The target is a SUKH-3 domain containing protein from Kribbella.

Target sequence: MGKGRVSDGTVTDFSDAGQRLLSLASWAAGRRVPTDRYESVLVEDGYRWFDLLETFLSEFGGLVLGERFGPFGDILTIDPELATSGIYRERVEEYEEFLAVELVPVGVAARGHLCVMMSPAGSFYGGFDDFLCYLGDNAFEMIRRIATNEGEVLR

Starting minibinder sequence: KTIGIIALIYVLIALKDGDPEKAFKILEELFEELREFYKDDKDMLERIEKMKEESKKRLEELMSQ

Predicted complex (target, then binder):
């Protein structure tokens, strides 16, 4: 059951889909959750804690987006503990070397196969083994791209 | 340039299992699910068709390697 149209005057199909996914996940503007656990898990695994990451996780941490979409259970889960448990630090380091940016795992999609990562500049990337894609330069765009099954292939 | 990323992940898993017929089937099934989910959104349906075409091209490229 698809919902999430916005007015034609403001529509990019990307923005509307992302907003509807957030609605279904009980997100609301002003959402704040504690990030102490996320910081502990990420720093223990050797990842850098930075300001935009704290802001992002305080707003979106713990959300399970798309739970009611499709029989494949194509869910985006924002949870650094889950994300880091599904990928070796060495793999993320290989992505960092390829992109020449720092990355921190923040979530998973595609039933845990796609690791969603954030850079200190606020950009998002998705990785699975050798596959790497760009998911936009802010959280709403990343969520919208996951919701519409879109990404820019980097390799 | 932009392709169906989630669909491609499941396709890559099928190819790693040595089952290219399954990879094509998964691609079709995932895009059918996207189409059904967005069935009341004409603009999104058009974009889904374009993504499906690009994803099929990518799958064919991967199989030719």
């Amino acid at each position: 059951m698809g919902k999430g149209r916005v007015s034609d005057g403001t529509v990019t199909d990307f923005s509307d889909a992302g907003q509807r996914l957030l609605s279904l996940a009980s997100w609301a503007a002003g959402r704040r959750v504690p990030t102490d656990r996320y910081e502990s898990v990420l720093v223990e695994d050797g990842y850098r804690w930075f300001d935009l990451l704290e802001t992002f996780l305080s707003e979106f941490g713990g959300l399970v987006l798309g739970e009611r979409f499709g029989p494949f259970g194509d869910i985006l889960t924002i949870d650094p503990e889950l994300a880091t448990s599904g990928i070796y630090r060495e793999r993320v380091e290989e992505y960092e070397e390829f992109l020449a940016v720092e990355l921190v795992p923040v979530g998973v999609a595609a039933r845990g196969h796609l690791c969603v990562m954030m850079s200190p500049a606020g950009s998002f990337y998705g990785g699975f083994d050798d596959f790497l894609c760009y998911l936009g330069d802010n959280a709403f765009e990343m969520i919208r791209r996951i919701a519409t099954n879109e990404g820019e292939v980097l390799r | 340039k932009t392709i169906g990323i989630i669909a491609l992940i499941y396709v890559l898993i099928a190819l790693k299992d040595g089952d290219p017929e399954k990879a094509f089937k998964i691609l079709e099934e995932l895009f059918e699910e996207l189409r059904e989910f967005y069935k009341d959104d004409k603009d999104m349906l058009e974009r889904i068709e374009k993504m499906k075409e690009e994803s099929k091209k990518r799958l064919e490229e991967l199989m030719s390697q």

All structures and binding changes here are computed predictions, not measurements.

## Variant 1

Relative to the starting design, would Ile3Val and Leu34Gln be expected to raise or lower binding?

Result: Raise it, most likely, and by a lot. In the binder's opening strand, Val3 keeps isoleucine's backbone hydrogen bond with target Gly151 and its contact with Val153. In the second helix, Leu34 only rests against target Asn149, whereas Gln34 hydrogen-bonds to it and to the Thr148 backbone. Binder Arg58 also gains a bond to the target's Arg155 backbone. Giving Asn149 a polar partner plausibly helps, though neither mutation is tested alone. This variant becomes the current lead.

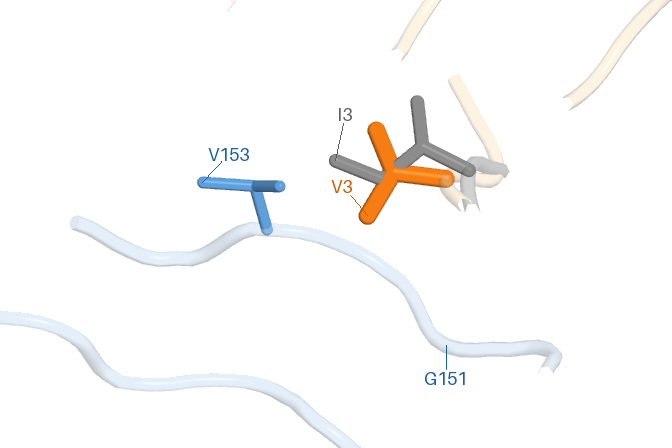
Ile3Val beside target Gly151 and Val153, with the old side chain gray, the new one orange and target residues blue. In every panel, a dashed line is a polar contact in that particular model; the text goes by what most predictions agree on, which may be fewer bonds.

## Variant 2

Is the Lys1Arg, Ala7Asp and Phe31Lys variant predicted to outperform the current lead at binding?

Result: No, it underperforms badly. Arg1 gains a backbone bond with target Val153, while Lys31, like the phenylalanine before it, only grazes target Asn149. In the first helix, Asp7 bonds to Asn149 in place of alanine's backbone bond, and binder Gln34 loses its bond to target Thr148. Crowding charges around Asn149 may be costly, since they must shed water to fit there.

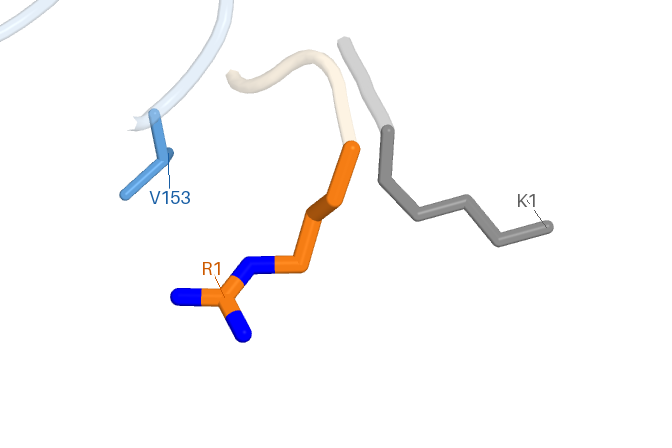
Lys1Arg beside target Val153.

## Variant 3

Do Val3His, Ile5His and Phe37Tyr impair predicted binding?

Result: Yes, severely, and the model cannot place the binder reliably. In the lead, Val3 lies against target Val153, Ile5 in the first helix nestles against Cys133 and Asn149 through Gly151, and Phe37 in the second meets Arg20, Phe69 and Gly70. Polar histidine rings may fit poorly where those aliphatic side chains sit.

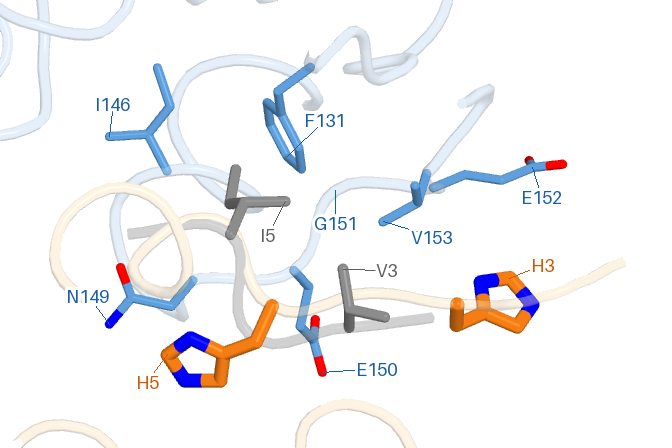
Ile5His and Val3His near target Phe131, Ile146 and Asn149 through Val153.

## Variant 4

Do Leu30Ala, Phe37Tyr and Arg58Glu make the modelled binder stickier?

Result: No, less sticky. Ala30 keeps leucine's contact with target Phe72 and adds Pro71, while Tyr37 trades phenylalanine's packing for hydrogen bonds to target Arg20 and Glu67. In the third helix, Glu58 loses arginine's bond to the target's Arg155 backbone. The new polar contacts apparently fail to repay the losses.

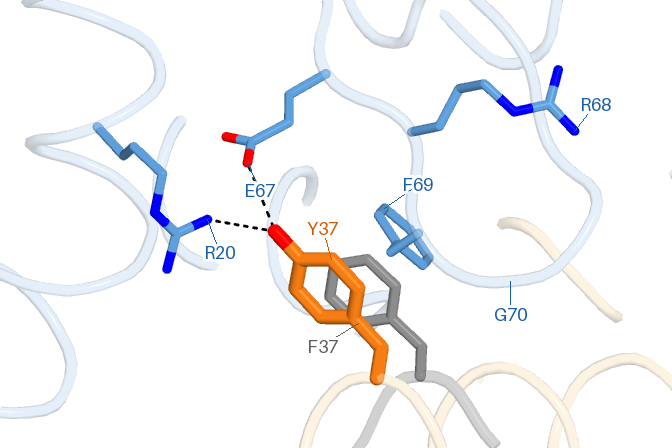
Phe37Tyr with target Arg20 and Glu67 through Gly70.

## Variant 5

Would Thr2Asn, Ile13Gly and Leu59Phe be expected to raise or lower binding relative to the current lead?

Result: Lower it sharply, most likely, with no dependable bound structure. The lead's Thr2 touches target Glu150, its Ile13 sits against His113 and Phe128, and its Leu59 has no lasting contact. Glycine is the natural suspect, because it removes a hydrophobic side chain and tends to loosen helices.

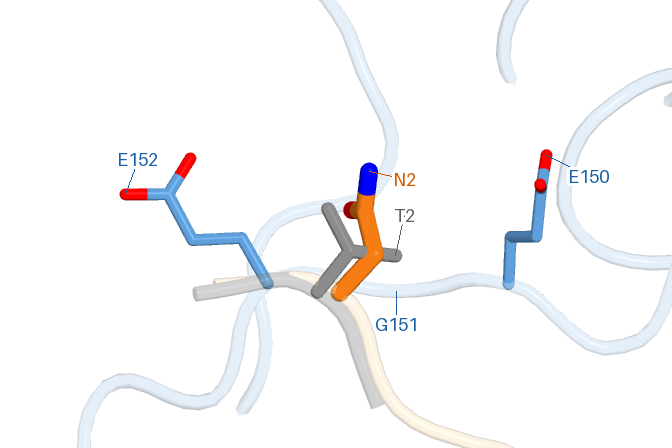
Thr2Asn beside target Glu150, Gly151 and Glu152.

## Variant 6

Does the Lys1Ala, Thr2Tyr and Met51Gln variant beat the current lead in predicted binding?

Result: No, it falls far behind. Ala1 gains a backbone bond with target Val153, and Tyr2 shifts from threonine's partner, Glu150, to Gly151 and Glu152. In the third helix, Gln51 replaces methionine's packing against target Glu150 with hydrogen bonds to that residue and the Thr148 backbone. These reasonable-looking contacts do not explain the drop.

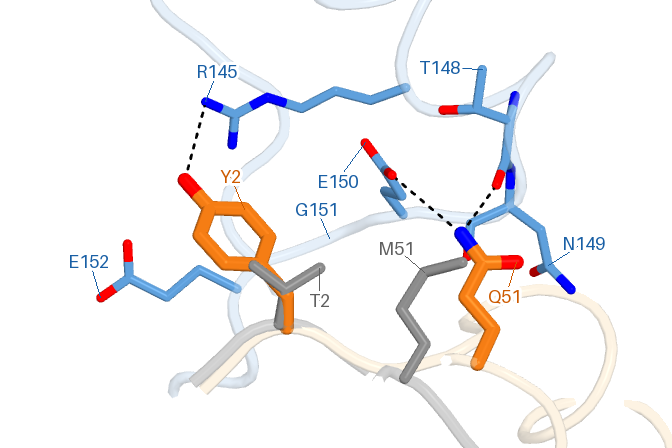
Thr2Tyr and Met51Gln near target Arg145 and Thr148 through Glu152.

## Variant 7

Are Ile5Val, Ala7Ile and Asp40Asn predicted to impair binding?

Result: No, they improve it. The smaller Val5 keeps the backbone bonds to target Asn149 and exchanges Cys133 for Leu114 and Phe131. Ile7 retains alanine's backbone bond to Asn149 while adding packing against it and target Phe72. Loop position 40 has no stable contact before or after. Binder Val3 and Leu8 also reach target Phe131, and binder Tyr10 bonds to target Asp74. A snugger hydrophobic fit is the likely reason. All three mutations carry forward into the new lead.

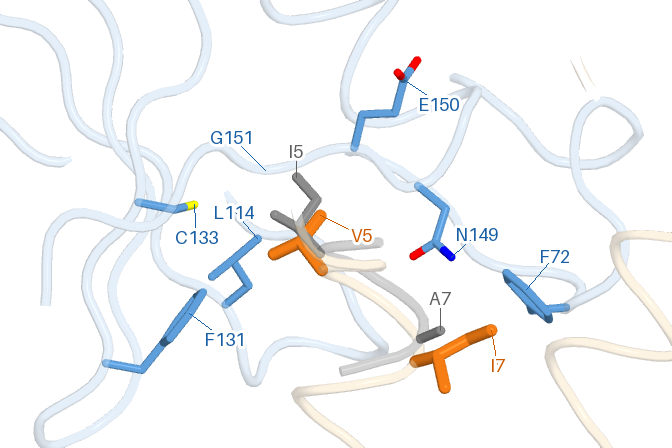
Ile5Val and Ala7Ile among target Phe72, Leu114, Phe131, Cys133 and Asn149.

## Variant 8

Should we expect Tyr10His and Met51Phe to make the binder stickier?

Result: No, far less sticky. His10 preserves tyrosine's hydrogen bond to target Asp74 and its contacts with Ala110 and Arg111. Phe51 leans on target Glu150 as methionine does. Binder Val5 slips away from target Leu114, but otherwise the contacts offer little to explain so large a loss.

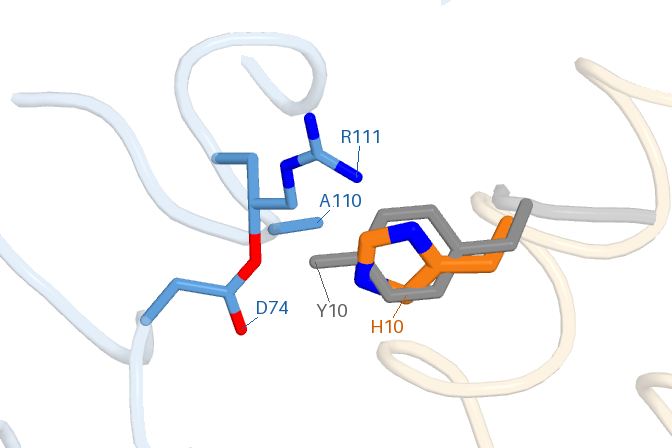
Tyr10His with target Asp74, Ala110 and Arg111.

## Variant 9

Compared with the current lead, would Leu30Ile and Arg58Lys raise or lower predicted binding?

Result: Lower it, most likely, and steeply. Ile30 meets target Phe72 more fully than leucine does. However, Arg58 lies against target Phe131 and bonds to the Arg155 backbone, while Lys58 only skims them. Binder Val5 again loses target Leu114. Lysine keeps the charge, so arginine's reach and flat, hydrogen-bonding tip may be what count.

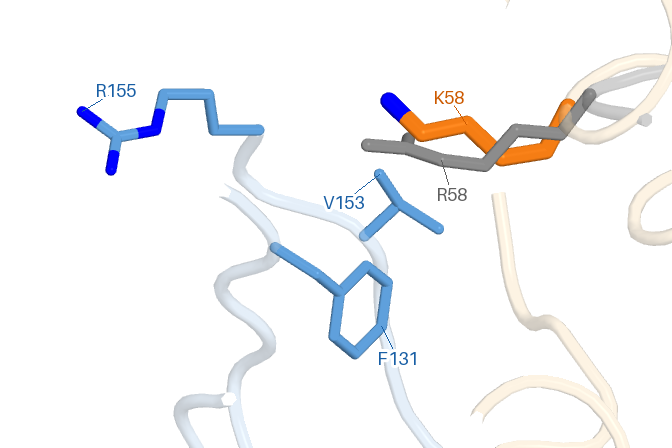
Arg58Lys near target Phe131, Val153 and Arg155.

## Variant 10

Is the Val5Asp and Arg58Gln variant expected to bind better than the current lead?

Result: No, it does far worse, and its placement on the target is uncertain. Aspartate puts a charge where Val5 meets the target's hydrophobic Leu114 and Phe131 and its acidic Glu150. Glutamine may be too short to reach the target's Arg155 backbone as Arg58 does. Either change could contribute.

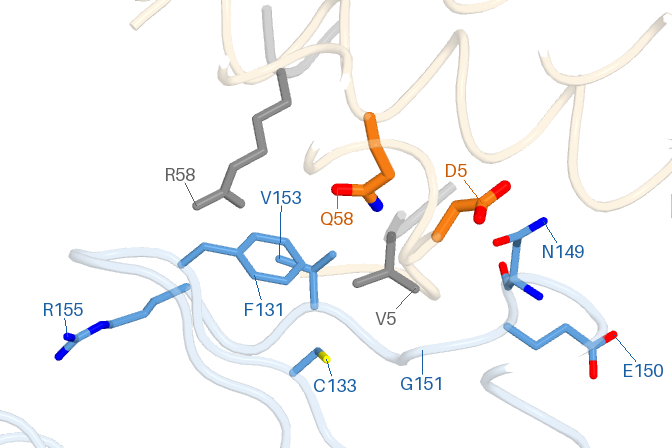
Val5Asp and Arg58Gln near target Phe131, Asn149, Glu150 and Arg155.

## Variant 11

Do Val3Arg, Ile7Thr and Asp41Met impair computed binding?

Result: Yes, heavily, and no trustworthy complex emerges. Arginine brings length and charge to Val3's spot against target Phe131 and Val153. Threonine offers target Phe72 less hydrophobic surface than Ile7 does. These seem likelier causes than the loop mutation, since Asp41 only brushes target Thr12.

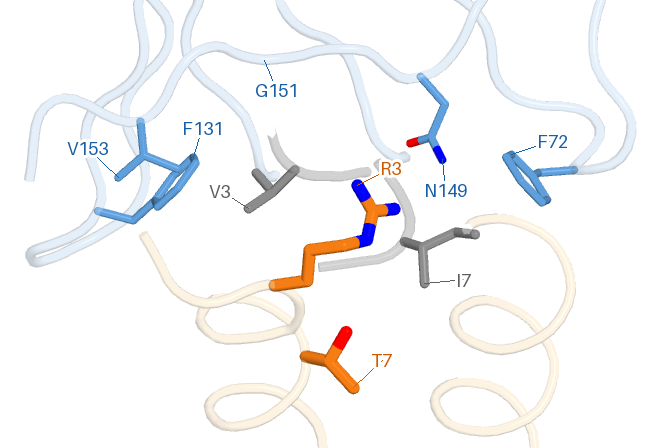
Val3Arg and Ile7Thr, laid onto the earlier design's pose, near target Phe72, Phe131, Asn149 and Val153.

## Variant 12

Are Gln34Leu, Phe37Tyr and Met44Arg predicted to make the binder stickier?

Result: No, less sticky. Restoring Leu34 removes the hydrogen bonds to target Thr148 and Asn149. Tyr37 keeps target Pro71 but loses Phe69 and Gly70. In the third helix, Arg44 retains methionine's Thr148 contact and adds a salt bridge to target Glu150, though it also approaches the like-charged Arg144. The outcome fits a useful role for Gln34 without isolating it.

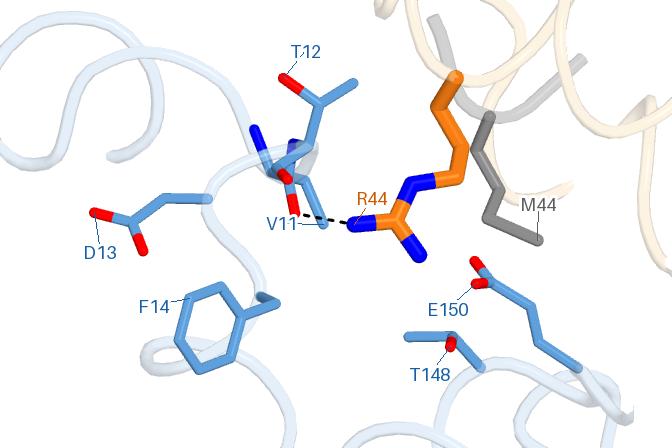
Met44Arg near target Thr12, Phe14, Thr148 and Glu150.

## Variant 13

Would Val5Ser and Ile7Leu be expected to strengthen or weaken the current lead's binding?

Result: Weaken it greatly, most likely. Ser5 bonds to the target's Asn149 backbone but gives up valine's packing. Leu7 still touches target Phe72 and Asn149, yet loses its backbone bond. The binder's opening residues also rearrange, with Gly4 replacing Val3 as backbone partner to target Gly151. The branched, hydrophobic Val5 and Ile7 may hold this segment in register.

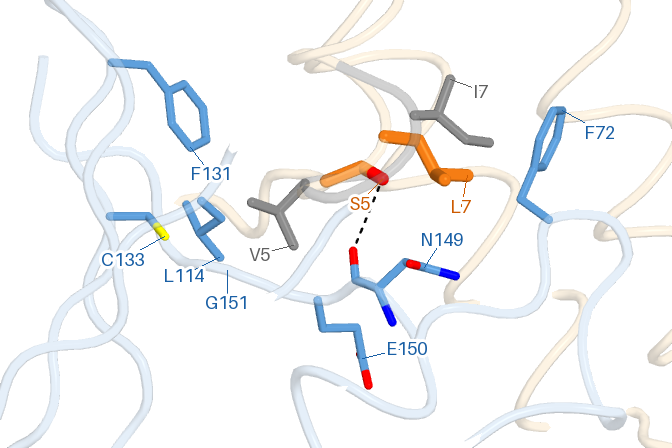
Val5Ser and Ile7Leu among target Phe72, Leu114, Phe131, Asn149 and Gly151.

## Variant 14

Does the Leu30Asn and Glu33Lys variant outperform the current lead in modelled binding?

Result: No, they perform about alike. Leu30 and Glu33, in the second helix, make only glancing contact with target Phe72 and Pro71 respectively. Asn30 and Lys33 sit more firmly against the same partners, to no evident benefit. Tolerance of both added polarity and a charge reversal suggests these positions are peripheral. The lead stays as it is.

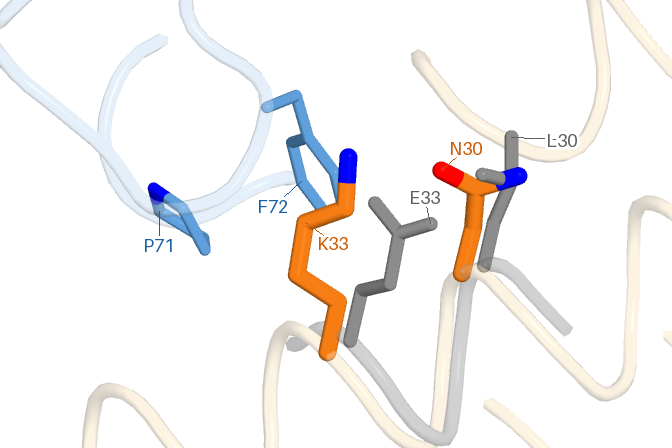
Glu33Lys and Leu30Asn beside target Pro71 and Phe72.

## Variant 15

Are Ile7Asp, Phe31Gln and Gln34Lys expected to impair binding?

Result: Yes, by a wide margin. Asp7 bonds to target Asn149 but abandons isoleucine's contact with Phe72. Gln31 loses phenylalanine's faint touch on Asn149, and Lys34 lacks glutamine's bonds to target Thr148 and Asn149. Binder Val3 and Val5 lose packing too. As in variant 2, charges around Asn149 appear unwelcome.

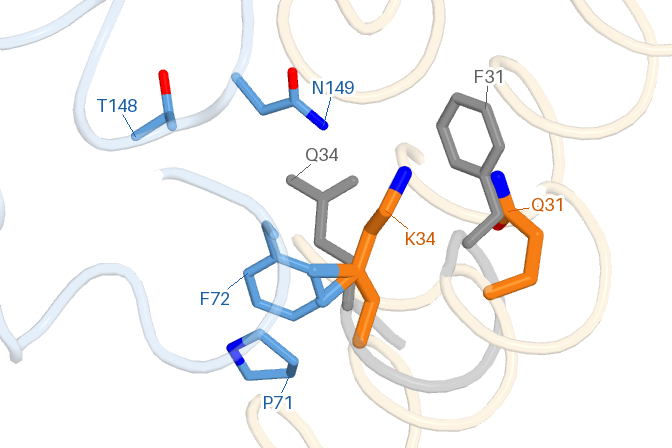
Gln34Lys and Phe31Gln near target Pro71, Phe72, Thr148 and Asn149.

## Variant 16

Do Thr2Glu, Tyr10Gln and Glu33Ile make the binder stickier in the prediction?

Result: No, less sticky. Where Thr2 simply touches target Glu150, Glu2 forms a salt bridge with Arg145 and bonds to the Glu152 backbone, but sits near the negative charges of Glu150 and Glu152. Gln10 loses tyrosine's hold on target Asp74, Ala110 and Arg111, while Ile33 settles against Pro71. Repulsion and the missing ring are both plausible costs.

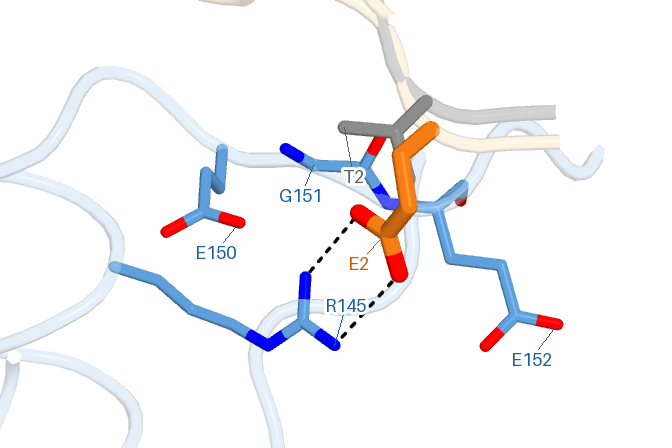
Thr2Glu with target Arg145 and Glu150 through Glu152.

## Variant 17

Relative to the current lead, would Ile13Thr and Phe37Leu raise or lower predicted binding?

Result: Lower it a great deal, most likely, leaving the binding position unresolved. Threonine is smaller and more polar than Ile13, which covers target His113 and Phe128. Leucine removes the ring lying along target Phe69, Gly70 and Pro71. The echo of variant 5 points toward position 13, though neither variant changes it alone.

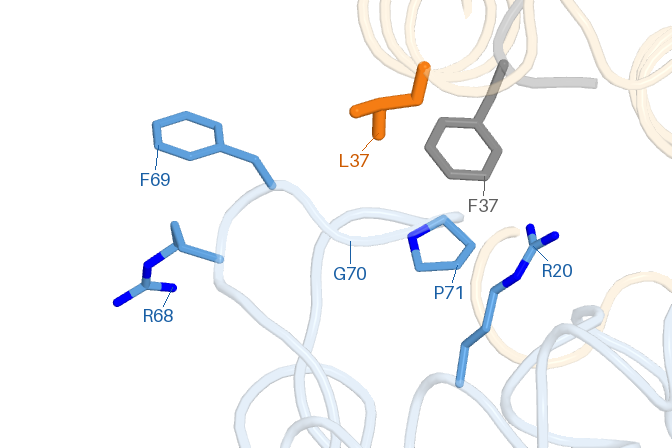
Phe37Leu beside target Arg20 and Arg68 through Pro71.

## Variant 18

Is the Glu33Val, Phe37Val and Tyr38Met variant predicted to outperform the current lead?

Result: No, the two are roughly level. Along the second helix, Val33 closes on target Pro71, and Val37 surrenders most of phenylalanine's contact. Met38 rests against target Phe14 and Thr148, where tyrosine only skirts Ala147 and Thr148. The ring at position 37 thus seems dispensable, unless its neighbours compensate. None of these mutations is kept.

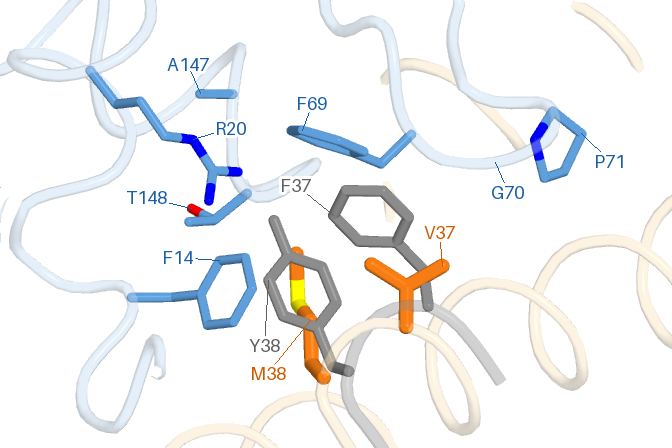
Phe37Val and Tyr38Met near target Phe14, Phe69, Pro71, Ala147 and Thr148.

## Variant 19

Do Val3Leu, Tyr10Lys and Leu30Ile impair modelled binding?

Result: Yes, drastically, and the binder finds no convincing place on the target. Leucine may fit poorly in Val3's space beside target Phe131 and Val153. Lysine could in principle pair with target Asp74, but lacks the ring that Tyr10 lays against Ala110 and Arg111. Leu30 hardly contacts the target, making its replacement a less obvious cause.

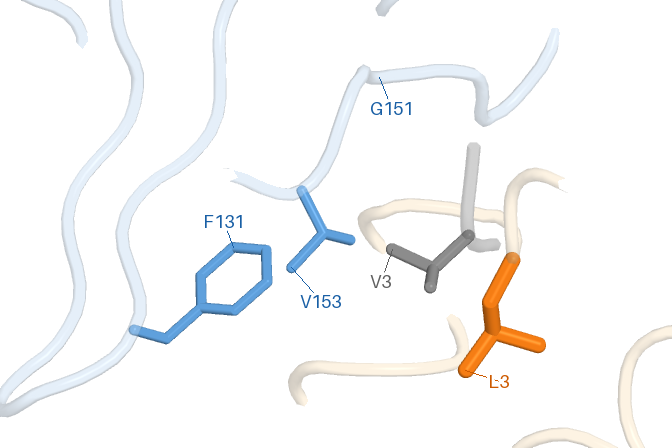
Val3Leu beside target Phe131, Gly151 and Val153.

## The final design

The best design is variant 7, which carries Ile3Val, Ile5Val, Ala7Ile, Leu34Gln and Asp40Asn. It is predicted to bind far better than the starting design, and its interface is modelled with confidence.

Final sequence: KTVGVIILIYVLIALKDGDPEKAFKILEELFEEQREFYKNDKDMLERIEKMKEESKKRLEELMSQ

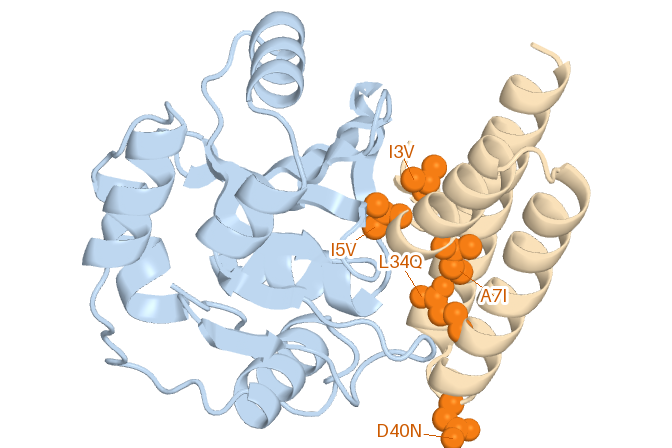
The whole final complex, with the target pale blue, the binder pale orange and side chains that differ from the start as orange spheres.

## What this target wants

The predictions favor a binder whose backbone hydrogen-bonds to target Asn149, Gly151 and Val153, supported by compact, branched hydrophobic side chains. Binder Val3 and Val5 meet target Phe131, and Ile6 and Ile7 meet Phe72. Further along the first helix, Leu8, Ile9, Leu12 and Ile13 together cover the target's His113, Leu114, Phe128 and Phe131.

Around that core, the favored polar residues are specific: a neutral glutamine at 34 for target Thr148 and Asn149, a tyrosine at 10 for Asp74, Ala110 and Arg111, and an arginine at 58 for Phe131 and the Arg155 backbone. Binder Met51 also appears worth keeping. Binder Lys16 and Arg47 form salt bridges with target Asp129 and Glu150, though no variant tests them. Positions 30, 33, 37 and 38 tolerate some substitutions.

Because the mutations come in groups, each preference is an inference. With that caution, the predictions argue against charged or polar side chains at binder positions 3, 5 and 7, shrinking Ile13, placing charges beside target Asn149, and replacing Tyr10 or Arg58, even with similar residues. They favor preserving the hydrophobic fit and backbone pairing over simply adding hydrogen bonds.